Student: The target is ribosome-binding factor A, with this sequence: MVGRKSFHRSDRVAAQLRRDVGTLVHNAMREYGLPSVSVSDVEVTRDLAHAKVFVTAFEKDSALETLKALQQLSKELRKSLAHMMKLRHVPELHFFYDESLDRGEHIETLLKQLPTADLSEEDEGTADGDDTSH

The starting minibinder has this sequence: SSAERRRQLRQLRFRLENRLGRQAFDEKFGAPSPEEGARRVARLRRRFARVFERLSELEREAAAQ

Computed backbone of the complex, before any changes:
Amino acid sequence: MVGRKSFHRSDRVAAQLRRDVGTLVHNAMREYGLPSVSVSDVEVTRDLAHAKVFVTAFEKDSALETLKALQQLSKELRKSLAHMMKLRHVPELHFFYDESLDRGEHIETLLKQLPTADLSEEDEGTADGDDTSH
Amino acid sequence: SSAERRRQLRQLRFRLENRLGRQAFDEKFGAPSPEEGARRVARLRRRFARVFERLSELEREAAAQ
């Protein structure tokens, strides 16, 4: 902690959650035989009621299977998290793929490669840095 | 090739689903304005629909081969 100003409580909770959720995800992968993923980041809302859990994997196709399973287990994982942290109130967990580490082609570029009708409803222009903010 | 395009479309579908989920989270729990969030979701849903339609066509074509 830098002593210049307090950081938000959500940042400290996110750091603790990243460690503990990583343990829970690892245990779930073992228990259910899921393809391996890593928890790369956790973002918690300011009211501490909801958390985005970002995962990454060496193989993106493997990430999809595990993400679907983690979403189905989210309530069970939340209960386990509460026991692990010895807290009555922990955030709801929402699992996403971490696109910030993906150097692949931008979505708009891939959509323009489709041989169909005009793409007149294009996005607001997502910059290359879109994934770095999650 | 048709197989490579199907793989690219499945990856694109996955990325759009992921972005839709993130945007829905932000809209519910920490979004900028609700109007801006709704517009972003609508755009992502239209892009998803086009990718889904194209993937379905290619999968039917591959099955007919």

Tutor: All structures and binding outcomes here are computational predictions, not measurements.

Student: With the starting binder as the parent sequence, what does Arg7Tyr + Phe25Leu + Arg50Glu do?

Tutor: Predicted affinity decreases, so the parent sequence stays. In the parent, Phe25 lies against the target's Thr45, His50, Ala51, Lys52, His94 and Phe96, mostly on strands. Binder Arg50 touches target Leu119, and Arg7 has no stable partner. The variant cannot be placed reliably, so its contacts are unknown. Leucine may cover the strand surface less well than a broad ring, but any of the mutations could contribute.

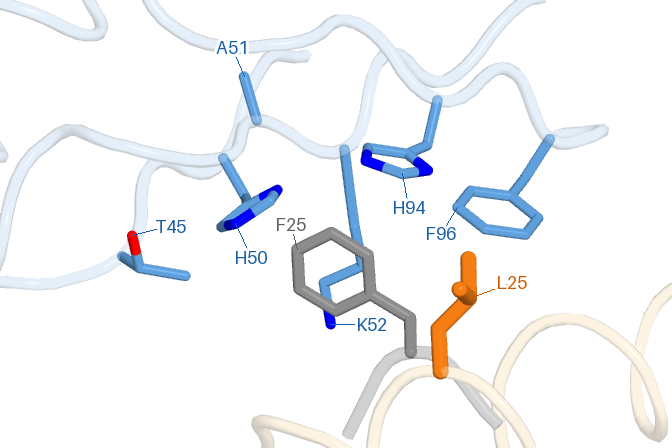
Phe25Leu overlaid on the parent's pose near target His50, Lys52, His94 and Phe96, with the old side chain gray, the new one orange and target residues blue. Only one of the repeated predictions is pictured each time, with dashes for its possible hydrogen bonds; the text follows the consensus of the predictions, so the two can differ.

Student: What about Arg47Lys, in the binder's second helix?

Tutor: Predicted affinity is about the same, and Arg47 stays. Arginine touches target Leu111 and forms a salt bridge with Asp123; lysine keeps the Leu111 contact and pairs with target Glu108 instead. One charge pair appears to substitute for the other.

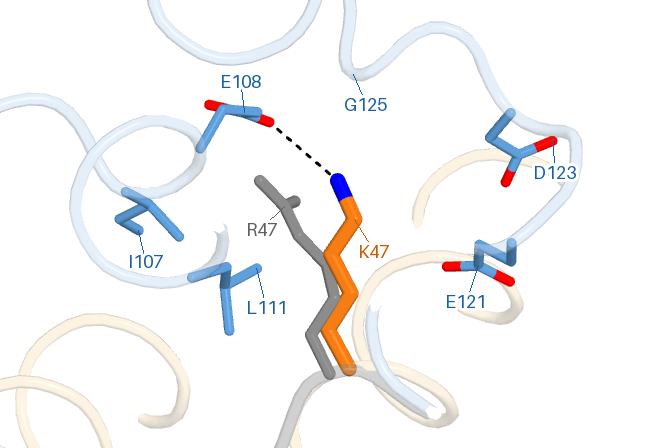
Arg47Lys with target Glu108, Leu111 and Asp123.

Student: How does Phe14Tyr, in the first helix, fare?

Tutor: It has lower predicted affinity and is set aside. Phe14 sits among the target's Leu64, Leu67 and Tyr97, whereas the variant has no dependable bound arrangement. Tyrosine adds only a hydroxyl, so a plausible cause is the cost of fitting a polar group into this hydrophobic pocket.

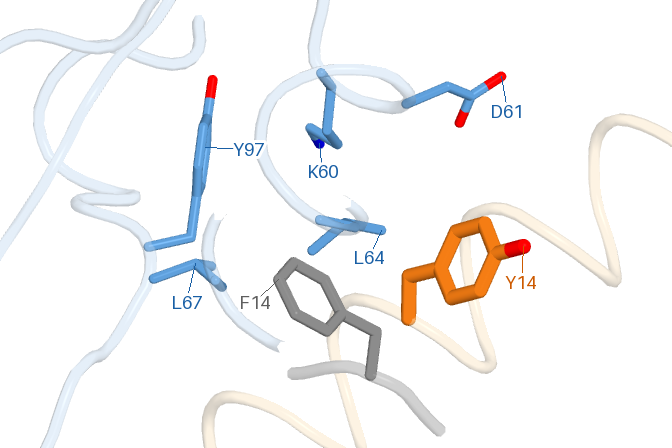
Phe14Tyr with target Leu64, Leu67 and Tyr97.

Student: And Arg5His + Asp26Glu?

Tutor: Predicted affinity increases greatly, and this becomes the parent sequence. Arg5 only grazes target Pro115, and His5 has no lasting contact. Glu26 keeps aspartate's salt bridge to target Lys52, though it lies near the like charge of target Glu43. The binder also shifts, and its Leu9, Phe25 and Arg50 lose contact with target Leu114, Ala51 and Leu119, respectively. These contacts do not explain the gain.

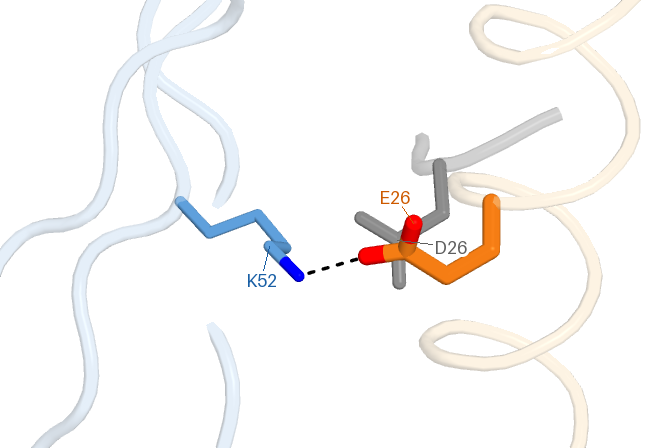
Asp26Glu with target Lys52.

Student: What happens with Arg22Val?

Tutor: Predicted affinity is much higher, so Val22 joins the parent sequence. Arginine at this first-helix position lies against the target's Phe54 and Phe96. Valine touches only Phe96, while binder Phe25 regains target Ala51. A compact nonpolar side chain probably suits this aromatic surface better than a long, charged one that is costly to remove from water.

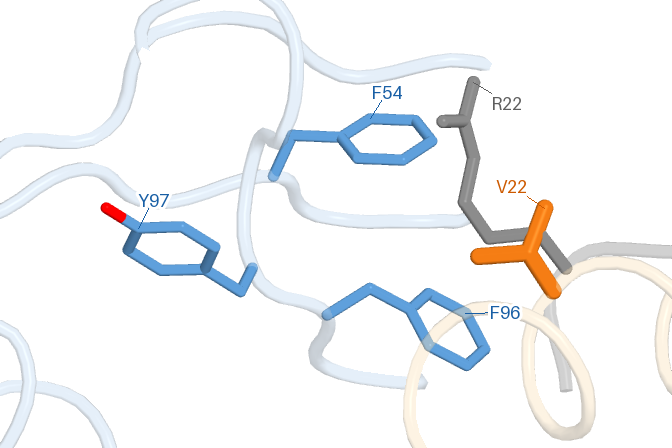
Arg22Val with target Phe54, Phe96 and Tyr97.

Student: What does Gln11Tyr + Phe14Ile + Glu26Gln give?

Tutor: A large decrease in predicted affinity, so none is kept. Tyr11 rests on target Lys60 and Asp61, where glutamine only brushes Lys60 and Ile107. Ile14 retains target Leu64 but loses Leu67 and Tyr97, and neutral Gln26 gives up the salt bridge to target Lys52. Poorer pocket filling and the missing charge pair are both plausible causes, but they cannot be separated here.

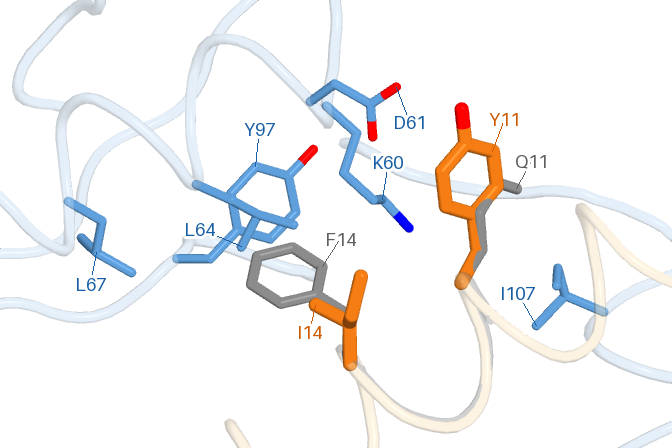
Phe14Ile and Gln11Tyr with target Lys60, Asp61, Leu64, Leu67 and Tyr97.

Student: How about Asn18Phe + Val51Trp?

Tutor: Predicted affinity decreases sharply, and the parent sequence stands. Asn18 hydrogen-bonds to the target's Tyr97 backbone and to Glu99. Phenylalanine reaches target Leu64, Leu67, Phe96 and Tyr97 but cannot make those bonds. On the second helix, Trp51 keeps target Leu114 and Pro115, trades Thr116 and Leu119 for Leu111 and Ala117, and bonds to the Pro115 backbone. Meanwhile, binder Leu12 loses target Leu111 and Leu114, and binder Arg15 loses its salt bridge to Glu99. The added bulk may displace better interactions than it supplies.

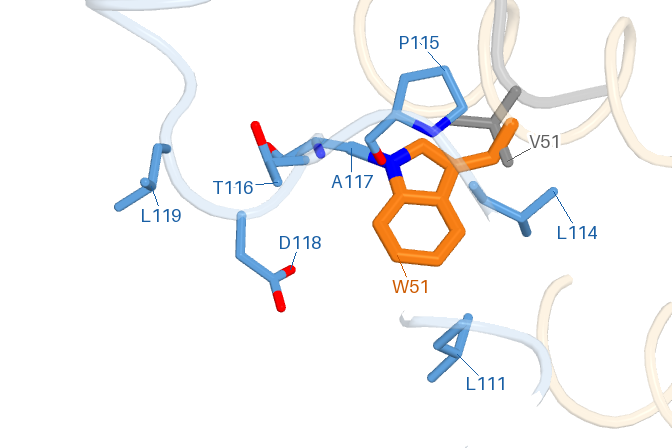
Val51Trp with target Leu111, Leu114, Pro115 and Leu119.

Student: What if His5Arg restores the starting residue?

Tutor: Predicted affinity hardly moves, and His5 remains. Histidine at most skims target Leu110, and arginine finds no steady partner. This suggests that position 5 contributes little by itself.

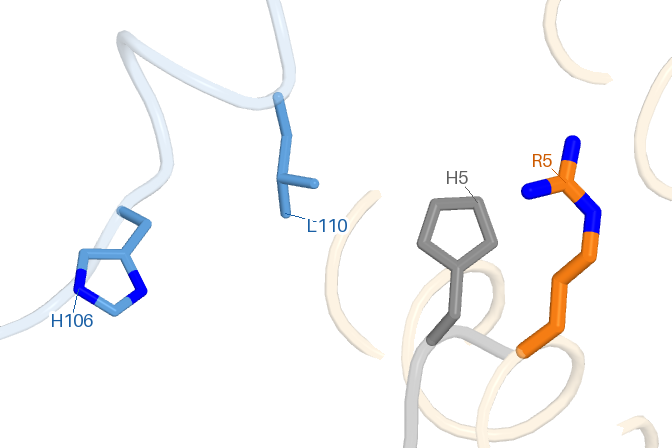
His5Arg with target His106 and Leu110.

Student: What comes of Arg15Leu + Phe29Tyr + Phe48Tyr?

Tutor: Predicted affinity increases, and all three enter the parent sequence. Arg15 forms salt bridges with target Glu99 and Asp102 and touches Ile107. Leucine gives up the bridges but nestles among target Lys60, Tyr97, Glu99 and Ile107. The tyrosines keep the phenylalanines' target partners: His50 and His94 for position 29, Leu119 for position 48.

Nearby, binder Arg10 gains a salt bridge to target Asp61, Gln11 meets target Lys60 and Phe14 adds target Ala63, although Asn18 loses its bond to target Glu99. Closer seating of the first helix may explain the gain, but no single mutation can take the credit.

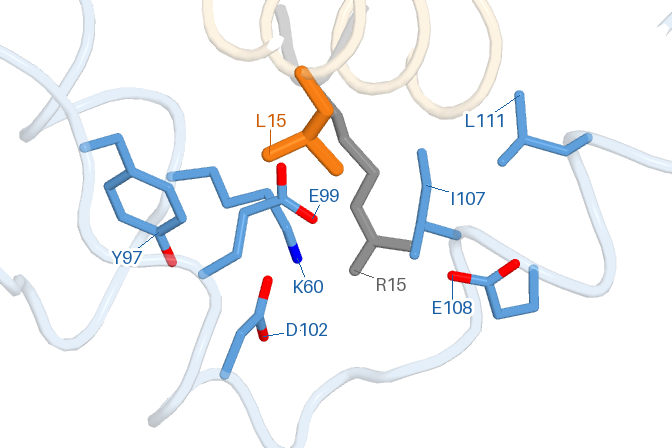
Arg15Leu with target Lys60, Tyr97, Glu99, Asp102 and Ile107.

Student: What is the effect of Gln11Asn?

Tutor: Predicted affinity is essentially unchanged, so Gln11 stays. Both amides lie against target Lys60. The shorter one seems sufficient, even though binder Phe14 loses touch with target Ala63.

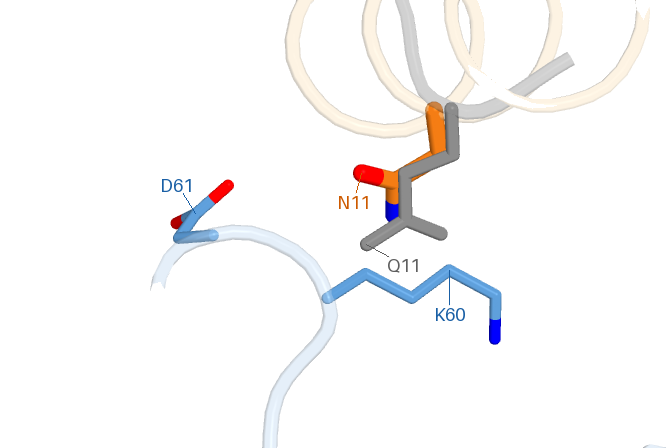
Gln11Asn with target Lys60 and Asp61.

Student: And Phe14Val + Arg47His?

Tutor: This variant has far lower predicted affinity and is dropped. Of Phe14's target partners, Ala63, Leu64, Leu67 and Tyr97, valine keeps only Leu64. Binder Arg10 also loses target Asp61, and binder Leu12 loses Ile107 and Leu114. Arg47 has only glancing contacts with target Asp118, Leu119, Glu121 and Glu122, and His47 has none that persist. An underfilled pocket is a likely cause, though removing positive charge near that acidic stretch may also matter.

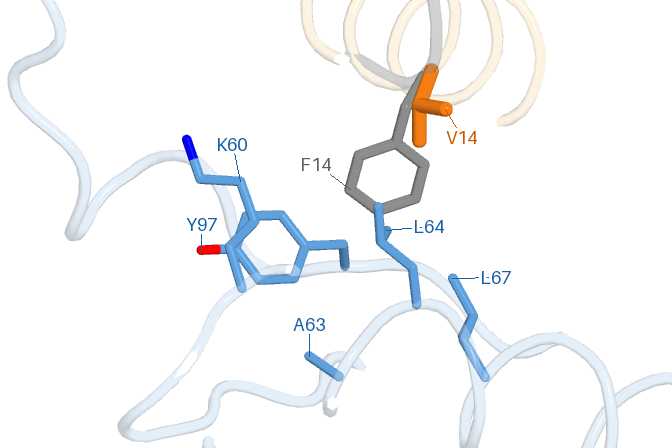
Phe14Val with target Ala63, Leu64, Leu67 and Tyr97.

Student: How does Arg54Phe compare with the parent sequence?

Tutor: Its predicted affinity is much lower, so Arg54 is retained. Either side chain rests on target Leu114 and Pro115, so the local contacts do not explain the loss. Elsewhere, binder Leu16 moves from target Leu111 to Ile107, and Tyr29 and Tyr48 lose target His94 and Leu119, while Arg19 and Val51 gain contacts. A rigid ring here may alter how both helices sit.

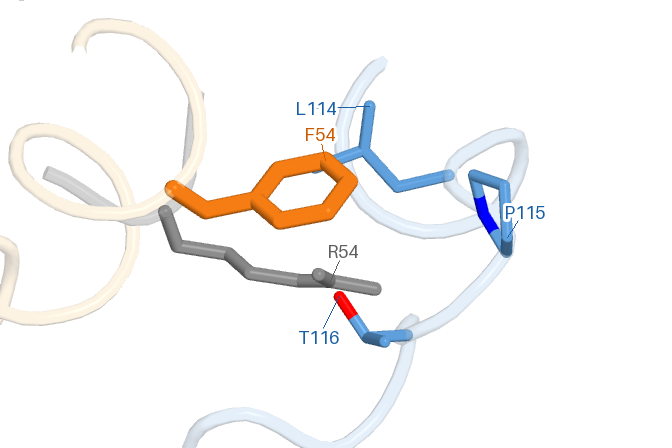
Arg54Phe with target Leu114, Pro115 and Thr116.

Student: What about Gln8Phe, early in the first helix?

Tutor: Predicted affinity stays level, and the mutation is not adopted. Phenylalanine settles against target Leu110, which glutamine scarcely reaches, but binder Leu12 loses target Ile107. The two changes may offset each other.

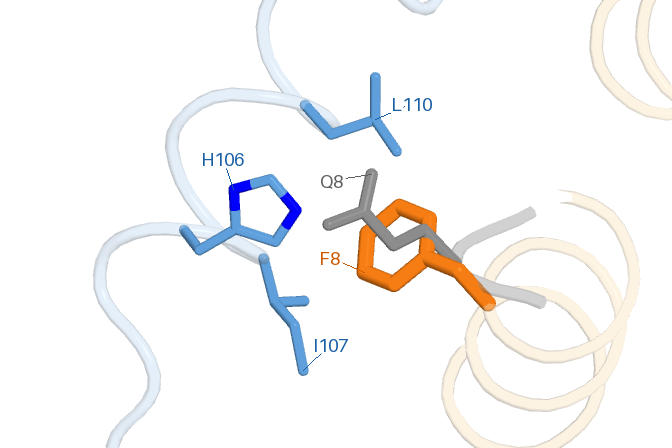
Gln8Phe with target His106, Ile107 and Leu110.

Student: What does Arg47Tyr + Leu55Val do?

Tutor: Predicted affinity decreases steeply, leaving the parent sequence in place. Arg47 lightly contacts the target's acidic stretch around Glu121, and Leu55 grazes target Leu114. Neither replacement holds a contact. The binder shifts, with its Leu16 losing target Leu111 and its Tyr48 losing Leu119. Such faint original contacts hardly explain so large an effect, but these residues may help position the second helix.

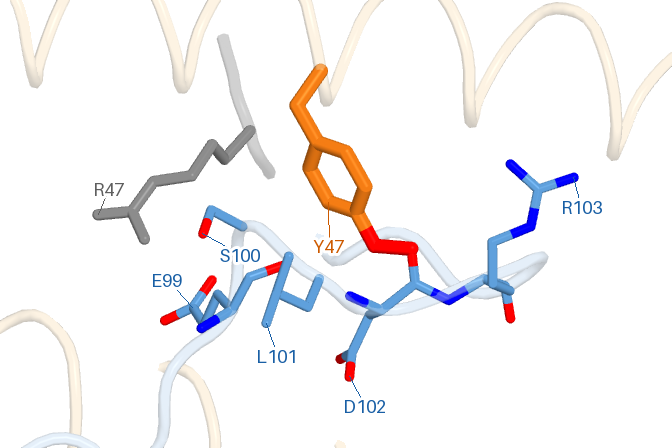
Arg47Tyr, with the parent overlaid on the variant's pose, near target Glu99, Ser100, Leu101, Asp102 and Arg103.

Student: How does Tyr29Leu turn out?

Tutor: Predicted affinity is far lower, so Tyr29 stays. Tyrosine spans target His50 and His94, as phenylalanine does, but leucine reaches only His50. Binder Phe25, a helical turn away, also loses target Thr45 and Ala51. An aromatic ring probably both covers the histidines and supports its neighbor.

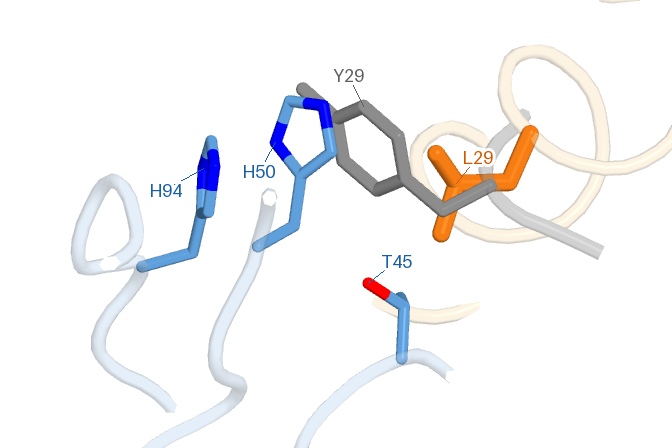
Tyr29Leu with target Thr45, His50 and His94.

Student: What happens with His5Arg + Glu26Asp?

Tutor: There is little change in predicted affinity, and the parent sequence is kept. Neither residue at position 5 has a stable contact, and either acid at 26 pairs with target Lys52, although binder Leu12 loses target Ile107. This undoes the pair behind an earlier large gain, so their effect seems to depend on the surrounding sequence.

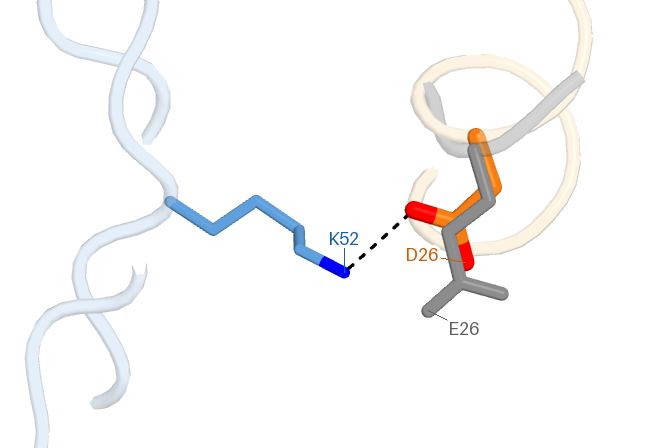
Glu26Asp with target Lys52.

Student: And Phe25Thr + Tyr29Ser?

Tutor: Predicted affinity decreases greatly, and neither mutation is kept. The parent's rings together cover target Thr45, His50, Ala51, Lys52, His94 and Phe96, while the variant's position on the target is uncertain. Small polar side chains presumably cannot replace that broad packing.

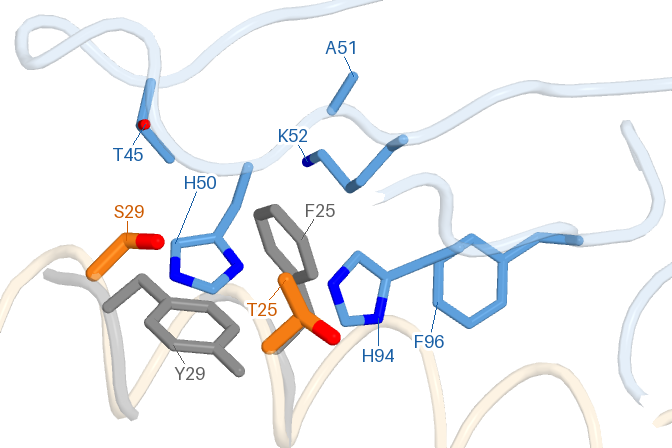
Phe25Thr + Tyr29Ser overlaid on the parent's pose near target Thr45, His50, Lys52, His94 and Phe96.

Student: Which design is best overall?

Tutor: The one carrying Arg5His + Arg15Leu + Arg22Val + Asp26Glu + Phe29Tyr + Phe48Tyr, whose predicted affinity is much higher than the starting binder's. Its sequence is: SSAEHRRQLRQLRFLLENRLGVQAFEEKYGAPSPEEGARRVARLRRRYARVFERLSELEREAAAQ

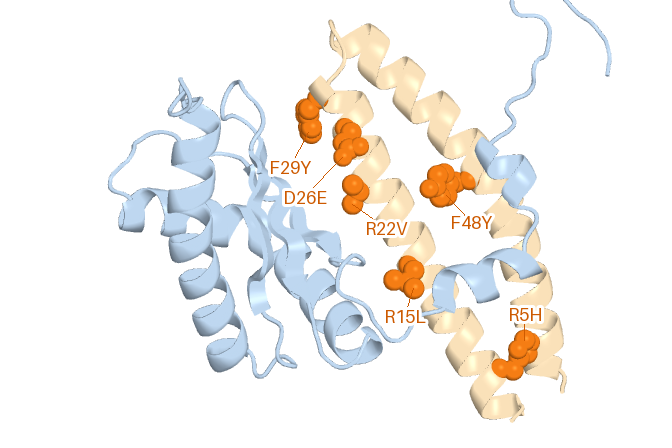
The final complex, with the target pale blue, the binder pale orange and side chains that differ from the start as orange spheres.

Student: So what does this target want from a binder?

Tutor: The predictions favor aromatic anchors on the first helix: Phe14 in the pocket formed by target Ala63, Leu64, Leu67 and Tyr97, Phe25 across the strands, and a ring at 29 against target His50 and His94. Between them, they favor compact, nonpolar Val22 on target Phe96. With less certainty, because the mutations come in groups, they support Leu15, Asn18 bonded to the target's Tyr97 backbone, and either acid at 26 facing target Lys52.

The target's hydrophobic residues from Ile107 to Leu119 are covered by binder Leu12, Leu16, Tyr48, Val51 and Arg54. Binder positions 5, 8 and 11 tolerate the single mutations tried, and 47 accepts lysine.

The predictions argue against a hydroxyl at 14, smaller side chains at 14, 25 or 29, and phenylalanine at 54. They also disfavor bulky rings at 18 and 51 together, and tyrosine at 47 paired with valine at 55. Extra hydrophobic contact does not reliably raise predicted affinity when it disturbs the packing already there.